Researcher: The target is a tautomerase family protein from Alphaproteobacteria. What is the site like?

Modeller: It combines an exposed strand, a neighbouring helix with both hydrophobic and charged side chains, and a patch near the C-terminus. Every binding outcome here rests on a predicted interface, so neither structures nor outcomes are measured.

Researcher: Here is the target sequence: MPFVSIKYVAENLARDGEGKKNRIADRVATALSEEMGLSKGDVWVTFEGVPAADFYVGPDSVAAIRARKT

And the starting minibinder: SSSSSLDNNVEITLTLRLGDDDDDVVAVVKMYATGGTVRVTVTITDGDDDDDDDVRRVEVSVEASDDFDVFLLLVIELLRKIINIVVWWLKKKK

Predicted structure:
């Protein structure tokens, strides 16, 4: 069955993260169910948040990059 | 200040498995979204093909948004379009 993995900087959804994830997962499941003729329950979506301190762009963590942007 | 919305990084991986019986076709859609750019890679692996996996790469500009929610929703709408194309393509390769 369709399996969707969403990797993102965890702090980006920290505020109201459950509500936001619910809406996003529903949109993804709806898109797959409509295009493939599947039940929404056949779609698996995971949210794999990575702390900004652990998410690197080249040699710099997102946490370090954001700290320099004030 | 900065163009802070441009460090909104997300990777979306969609794995589709079709032909579970004798012909296991897998499509993997990877979307790397950062700033106003989304790179999409679609890889279709078909066990009965002698060629390399079919790989399609597309770079699409999306509107930058300060709000990650809005940005992610735009990426999801693009994903919907890509799913439609991939499903159509998989029907052709059956």

Modeller: The binder's first strand pairs with target F3, S5 and K7, while its second helix lies along the target helix from K20 to E35. Each trial makes swaps in the binder and is compared with the best design so far.

Researcher: What does F68P do in the first trial?

Modeller: Predicted affinity decreases sharply, so the starting design stays. Binder F68, in the second helix, rests against target Y8, N12 and L13. Proline removes that ring and a backbone hydrogen-bond donor. Either loss could matter, but the variant has no reliable pose to inspect.

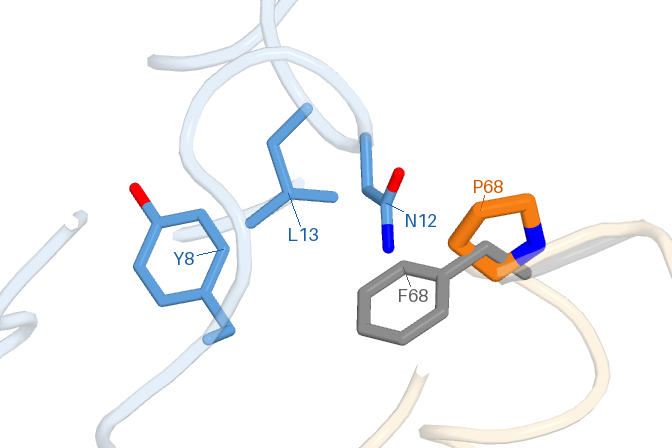
F68P laid onto the earlier pose near target Y8, N12 and L13, with the old side chain gray, the new one orange and target residues blue. In every panel, a dashed line is a polar contact in that particular model; the text goes by what most predictions agree on, which may be fewer bonds.

Researcher: And V10A+T15Y, in the first strand?

Modeller: Predicted affinity is lower, and both are dropped. Binder Y15 keeps the backbone hydrogen bond to target F3 and adds side-chain packing there. Binder A10 only grazes target K7, whereas valine also brushed I6 and Y8. Alanine favors strands less than valine, which may outweigh the added contact.

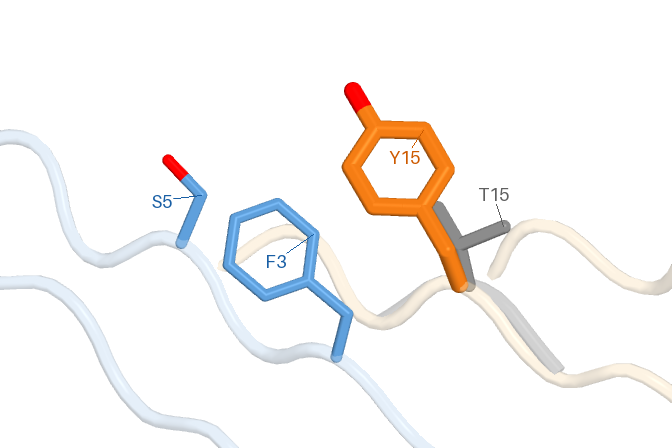
T15Y beside target F3 and S5.

Researcher: What about N9L+I76V?

Modeller: Predicted affinity increases, making this the best design so far. Binder loop position 9 still lies against target F55, and leucine plausibly suits that aromatic ring better than asparagine. In the second helix, V76 keeps target V28 and trades I24 for R27. Binder L6 also gains packing against target I65. Neither swap can be credited alone.

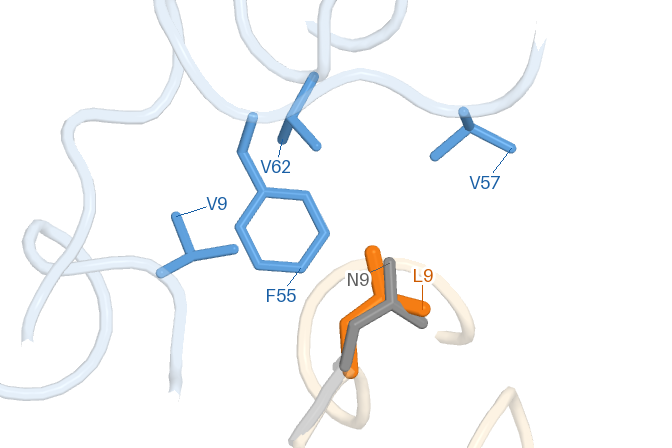
N9L with target V9, F55, V57 and V62.

Researcher: How does I12Y+E77T fare?

Modeller: It gives a far lower predicted affinity and is discarded, with no dependable pose. Binder I12 packs against target I6 along the paired strands, where tyrosine may be too bulky. Threonine at binder 77 cannot make the glutamate's salt bridge to target R27. Either could be responsible.

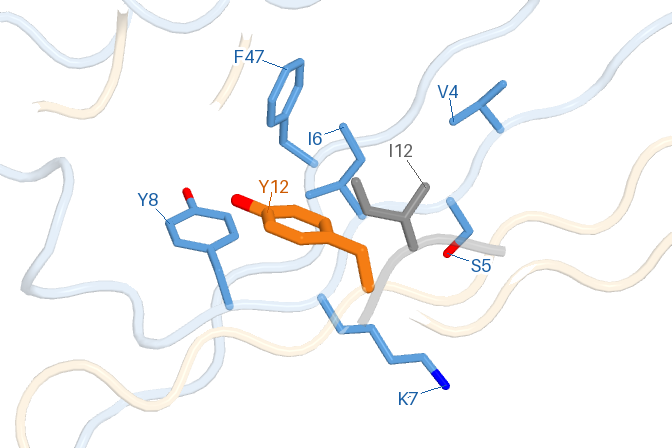
I12Y laid onto the earlier pose, with target V4, S5, I6, K7, Y8 and F47.

Researcher: What happens with D7N, in the first helix?

Modeller: Predicted affinity is higher, and N7 is carried forward. Binder D7 has a salt bridge to target R66 and a backbone hydrogen bond to N12; the neutral amide just hydrogen-bonds to R66. This swap alone earns the gain, though the contacts don't explain it. Perhaps an amide costs less to strip of water.

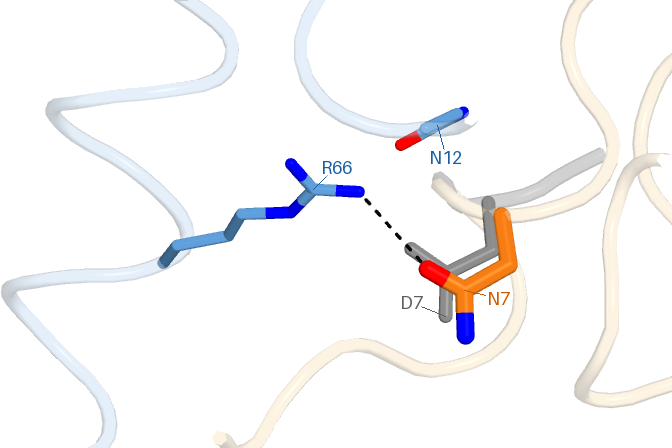
D7N with target N12 and R66.

Researcher: Next is L9F+L16Y+L18A.

Modeller: Predicted affinity decreases, so these are left behind. Binder F9 reaches target Y8 as well as F55. Binder Y16, in the first strand, keeps target P2 and M36, while loop residue A18 loses leucine's faint touch on M36. The larger rings may fit less comfortably despite their contacts.

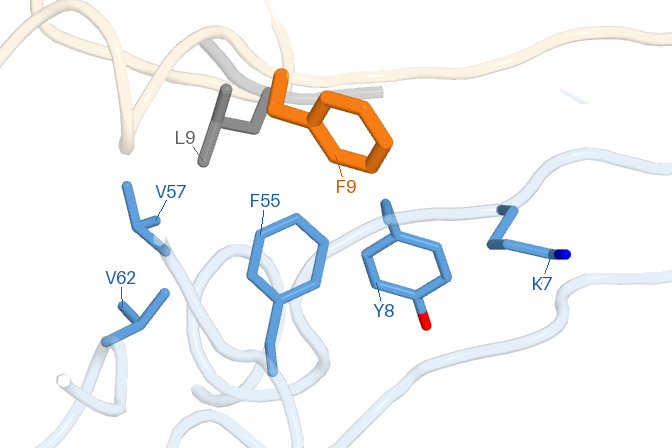
L9F among target K7, Y8, F55, V57 and V62.

Researcher: And S2P+S3V+L9N+L72I?

Modeller: There is a large decrease in predicted affinity, and none is kept. Binder P2 and V3, in the first helix, have little or no contact with target K69, and binder I72 meets target I24 as leucine does. Returning a polar asparagine to target F55 may cost something, but such similar contacts hardly account for the size of the drop.

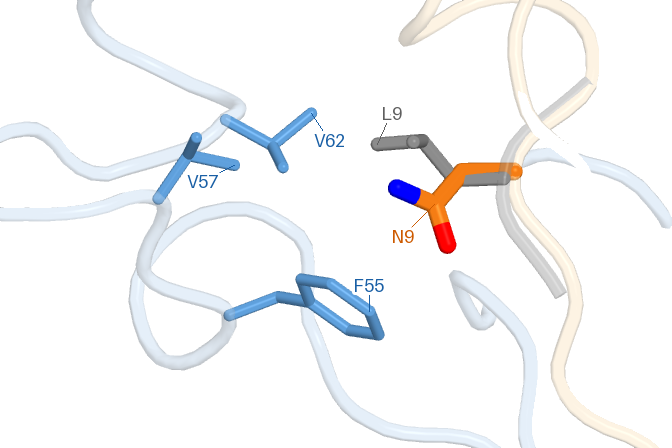
L9N facing target F55, V57 and V62.

Researcher: What comes of S2K+N7Y+L9M+V10D?

Modeller: Predicted affinity is much lower, so the set is rejected. The pose is uncertain, leaving only inference. Binder K2 brings positive charge near target K69, Y7 replaces the amide bonded to target R66, and M9 puts a more flexible chain by target F55. Aspartate at binder 10 is also a poor strand former.

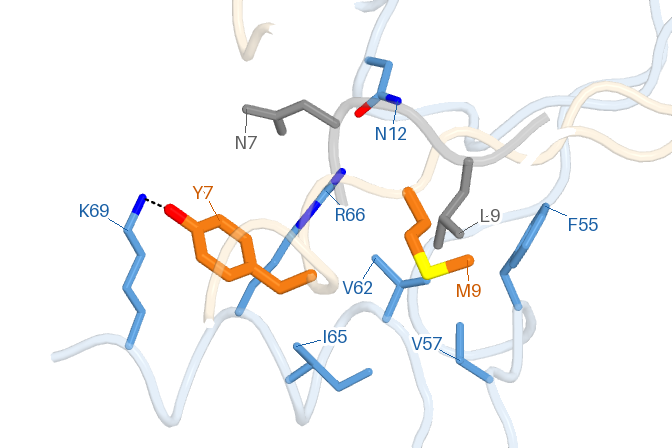
L9M and N7Y with target N12, F55, V57, V62, I65, R66 and K69.

Researcher: How about T37I+D69E+K93R?

Modeller: With these, predicted affinity increases, and all three join the best design so far. Binder E69, in the second helix, still leans on target K20 and adds a salt bridge to R23, plausibly through its longer reach. Binder R80 also gains packing against target E35. Binder 37, in the third strand, and 93, at the helix's end, stay clear of the target, though they could affect the fold.

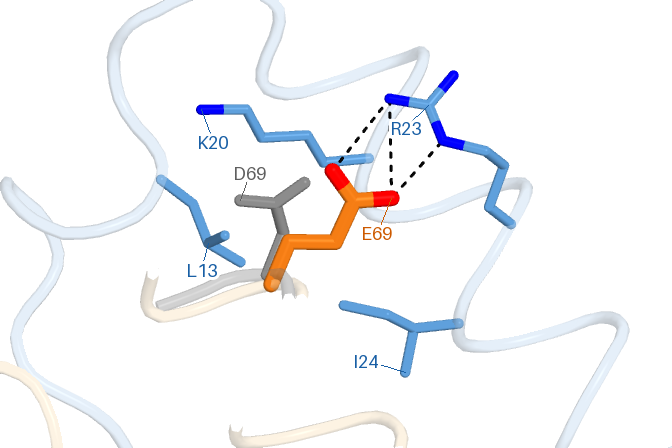
D69E with target L13, K20, R23 and I24.

Researcher: What does L9D+T15V+K81R+N84R give?

Modeller: A lower predicted affinity, so the design is unchanged. Binder R84 turns a hydrogen bond with target E35 into a salt bridge, V15 preserves the strand pairing, and R81 stays off the interface. However, D9 sets a charge against target F55, and binder L6 loses target N12, V62 and I65, although N7 picks up the first two. Disturbing this hydrophobic patch is a plausible cause.

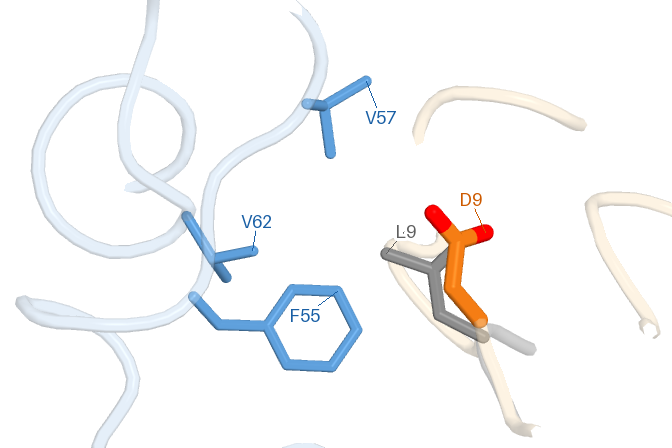
L9D near target F55, V57 and V62.

Researcher: Then S3V+L6D+F68A?

Modeller: Predicted affinity decreases steeply, and these swaps go no further. Binder A68 retains target N12 but loses Y8 and L13, probably leaving hydrophobic surface uncovered. In the first helix, D6 keeps target I65 but loses V62 and the backbone bond to N12, while V3 no longer brushes target K69. Their separate effects are unresolved.

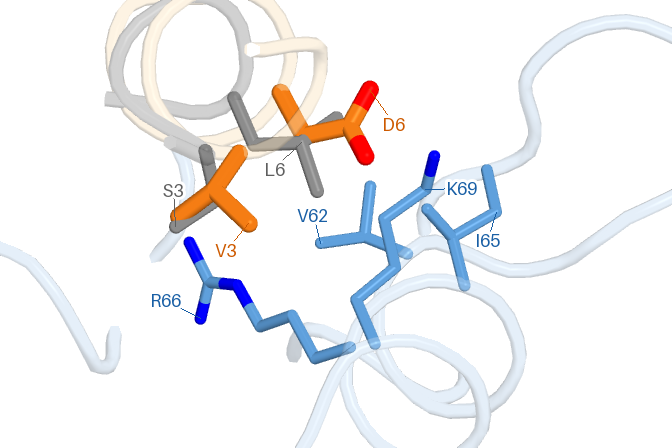
L6D and S3V with target V62, I65, R66 and K69.

Researcher: What about L16S+F68P+L72I+N84R?

Modeller: Predicted affinity is higher, and this becomes the best design so far. Binder P68 contacts only target N12, but I72 now covers target L13 as well as I24. Binder S16 keeps target P2 and gives up M36, while L14 gains P2 and L9 gains target V9. Binder R84 forms a salt bridge with target E35.

F68P, L72I and N84R each appear in earlier trials with lower predicted affinity, so context matters. I72 may make up for the missing ring at 68, though no variant isolates that pair.

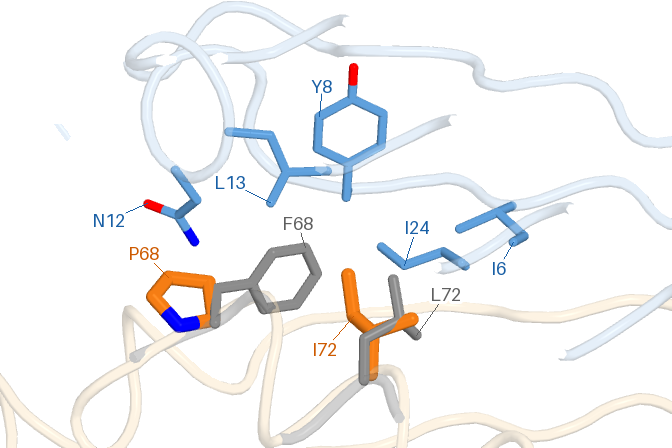
F68P and L72I with target I6, Y8, N12, L13 and I24.

Researcher: And L6D+Y32R?

Modeller: Predicted affinity is about the same, and neither is adopted. Binder D6 exchanges packing on target V62 and I65 for salt bridges to R66 and K69, while binder N7 loses its bond to R66. Binder 32, in the second strand, is away from the target. Charge pairing may offset the lost contacts, which suggests L6D alone does not explain the earlier steep drop.

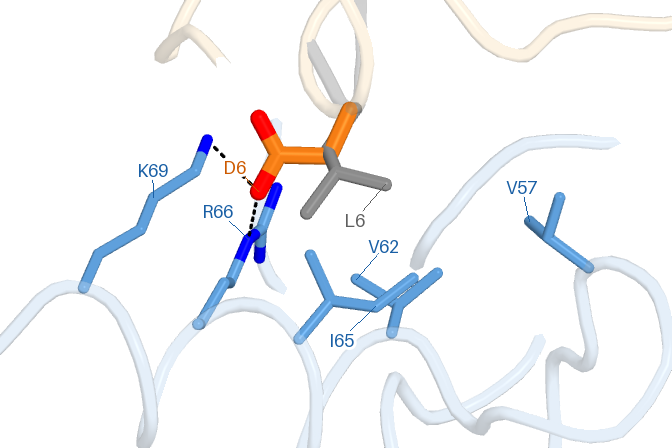
L6D with target V57, V62, I65, R66 and K69.

Researcher: How does L9F+S16M+E69R+R80Y turn out?

Modeller: Predicted affinity is far lower, and all are dropped. Binder R69 loses the salt bridge to target R23 and brings like charge near K20. Binder Y80 still meets target A31 but loses the salt bridges to E34 and E35. Binder F9 gives up target V9, and M16 trades target P2 for M36. Broken charge pairing at both ends of the target helix is the likeliest explanation.

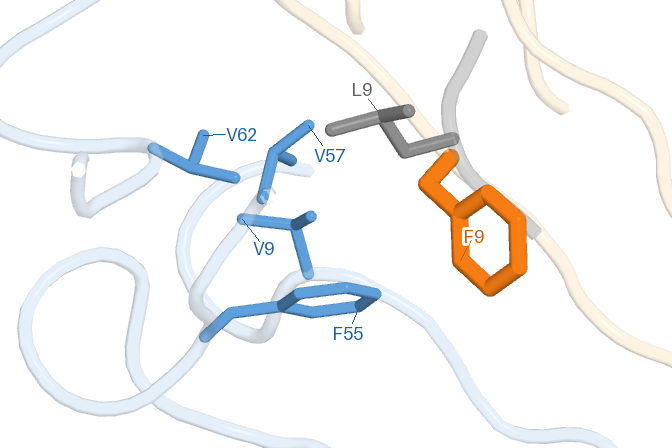
L9F beside target V9, F55, V57 and V62.

Researcher: What of T13A+L14F+L73F+V76M?

Modeller: Again predicted affinity decreases greatly, with no trustworthy pose and nothing retained. Binder L14 fits against target P2, V4 and L32, L73 against I24 and R27, and V76 against R27 and V28. Enlarging all three may overcrowd the interface. Alanine at binder 13 could also weaken the strand where it pairs with target S5.

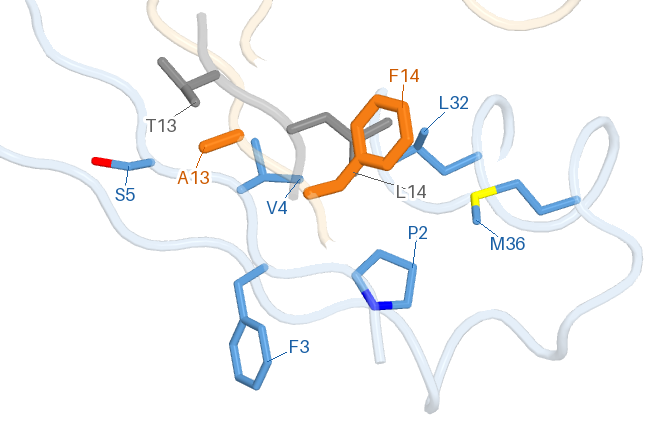
L14F and T13A with target P2, F3, V4, S5, L32 and M36.

Researcher: And L6I+E69H+I72D+I83A?

Modeller: The set is rejected, as predicted affinity is much lower. Without a credible pose, the old contacts are the guide. Binder D72 would put a charge against target L13 and I24, and A83 would shrink away from target L32 and M36. Binder H69 lacks the negative charge for target R23, and I6 changes the shape facing target V62 and I65.

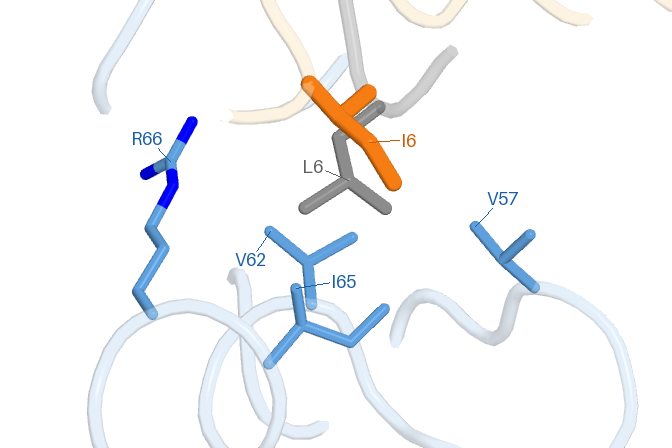
L6I with target V57, V62, I65 and R66.

Researcher: What does S2P+S4N+L90I do?

Modeller: Predicted affinity is essentially unchanged, so the best design so far stands. Binder P2 loses serine's hydrogen bond to target K69, suggesting that this peripheral bond matters little. Binder positions 4 and 90, in the first and second helices, have no lasting target contact either way.

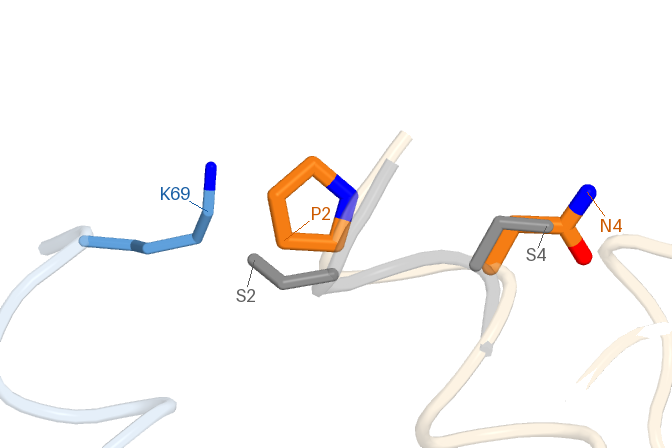
S2P and S4N near target K69.

Researcher: Which design is best overall?

Modeller: It carries D7N+N9L+L16S+T37I+D69E+F68P+L72I+I76V+N84R+K93R, and its predicted affinity is far higher than the starting design's, with a confidently modelled interface.

Its sequence is: SSSSSLNNLVEITLTSRLGDDDDDVVAVVKMYATGGIVRVTVTITDGDDDDDDDVRRVEVSVEASDDPEVFILLVVELLRKIIRIVVWWLKKRK

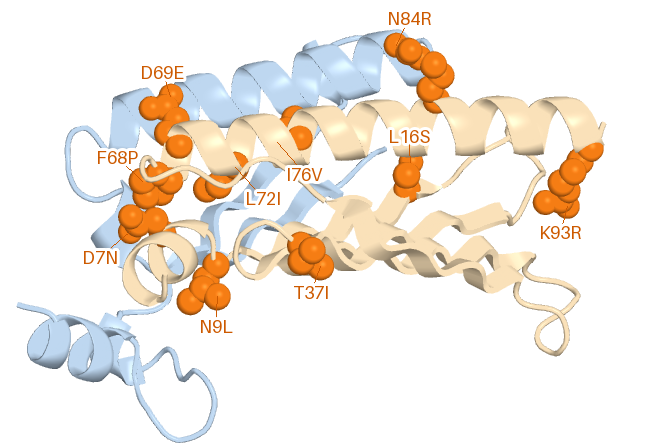
The final complex, with the target pale blue, the binder pale orange and side chains that differ from the start as orange spheres.

Researcher: So what does this target want from a binder?

Modeller: The predictions favor a strand pairing through binder 11, 13 and 15 with target K7, S5 and F3, backed by medium-sized aliphatic side chains. Binder I12 and L14 cover target I6, V4 and L32, while I72, L73, V76 and I83 follow target L13, I24, V28, L32 and M36. Around this core they favor complementary charges: binder E69 and E77 for target R23 and R27, and binder R80 and R84 for target E34 and E35. Binder L9 suits target F55, and neutral N7 is preferred to aspartate beside target R66. Binder 6 can be leucine or, in the right setting, aspartate.

Most of this comes from combined swaps, so individual preferences are tentative. The predictions argue against enlarging the core side chains, placing charge against hydrophobic patches, breaking the helix's salt bridges, and removing the ring at binder 68 without other cover for target L13.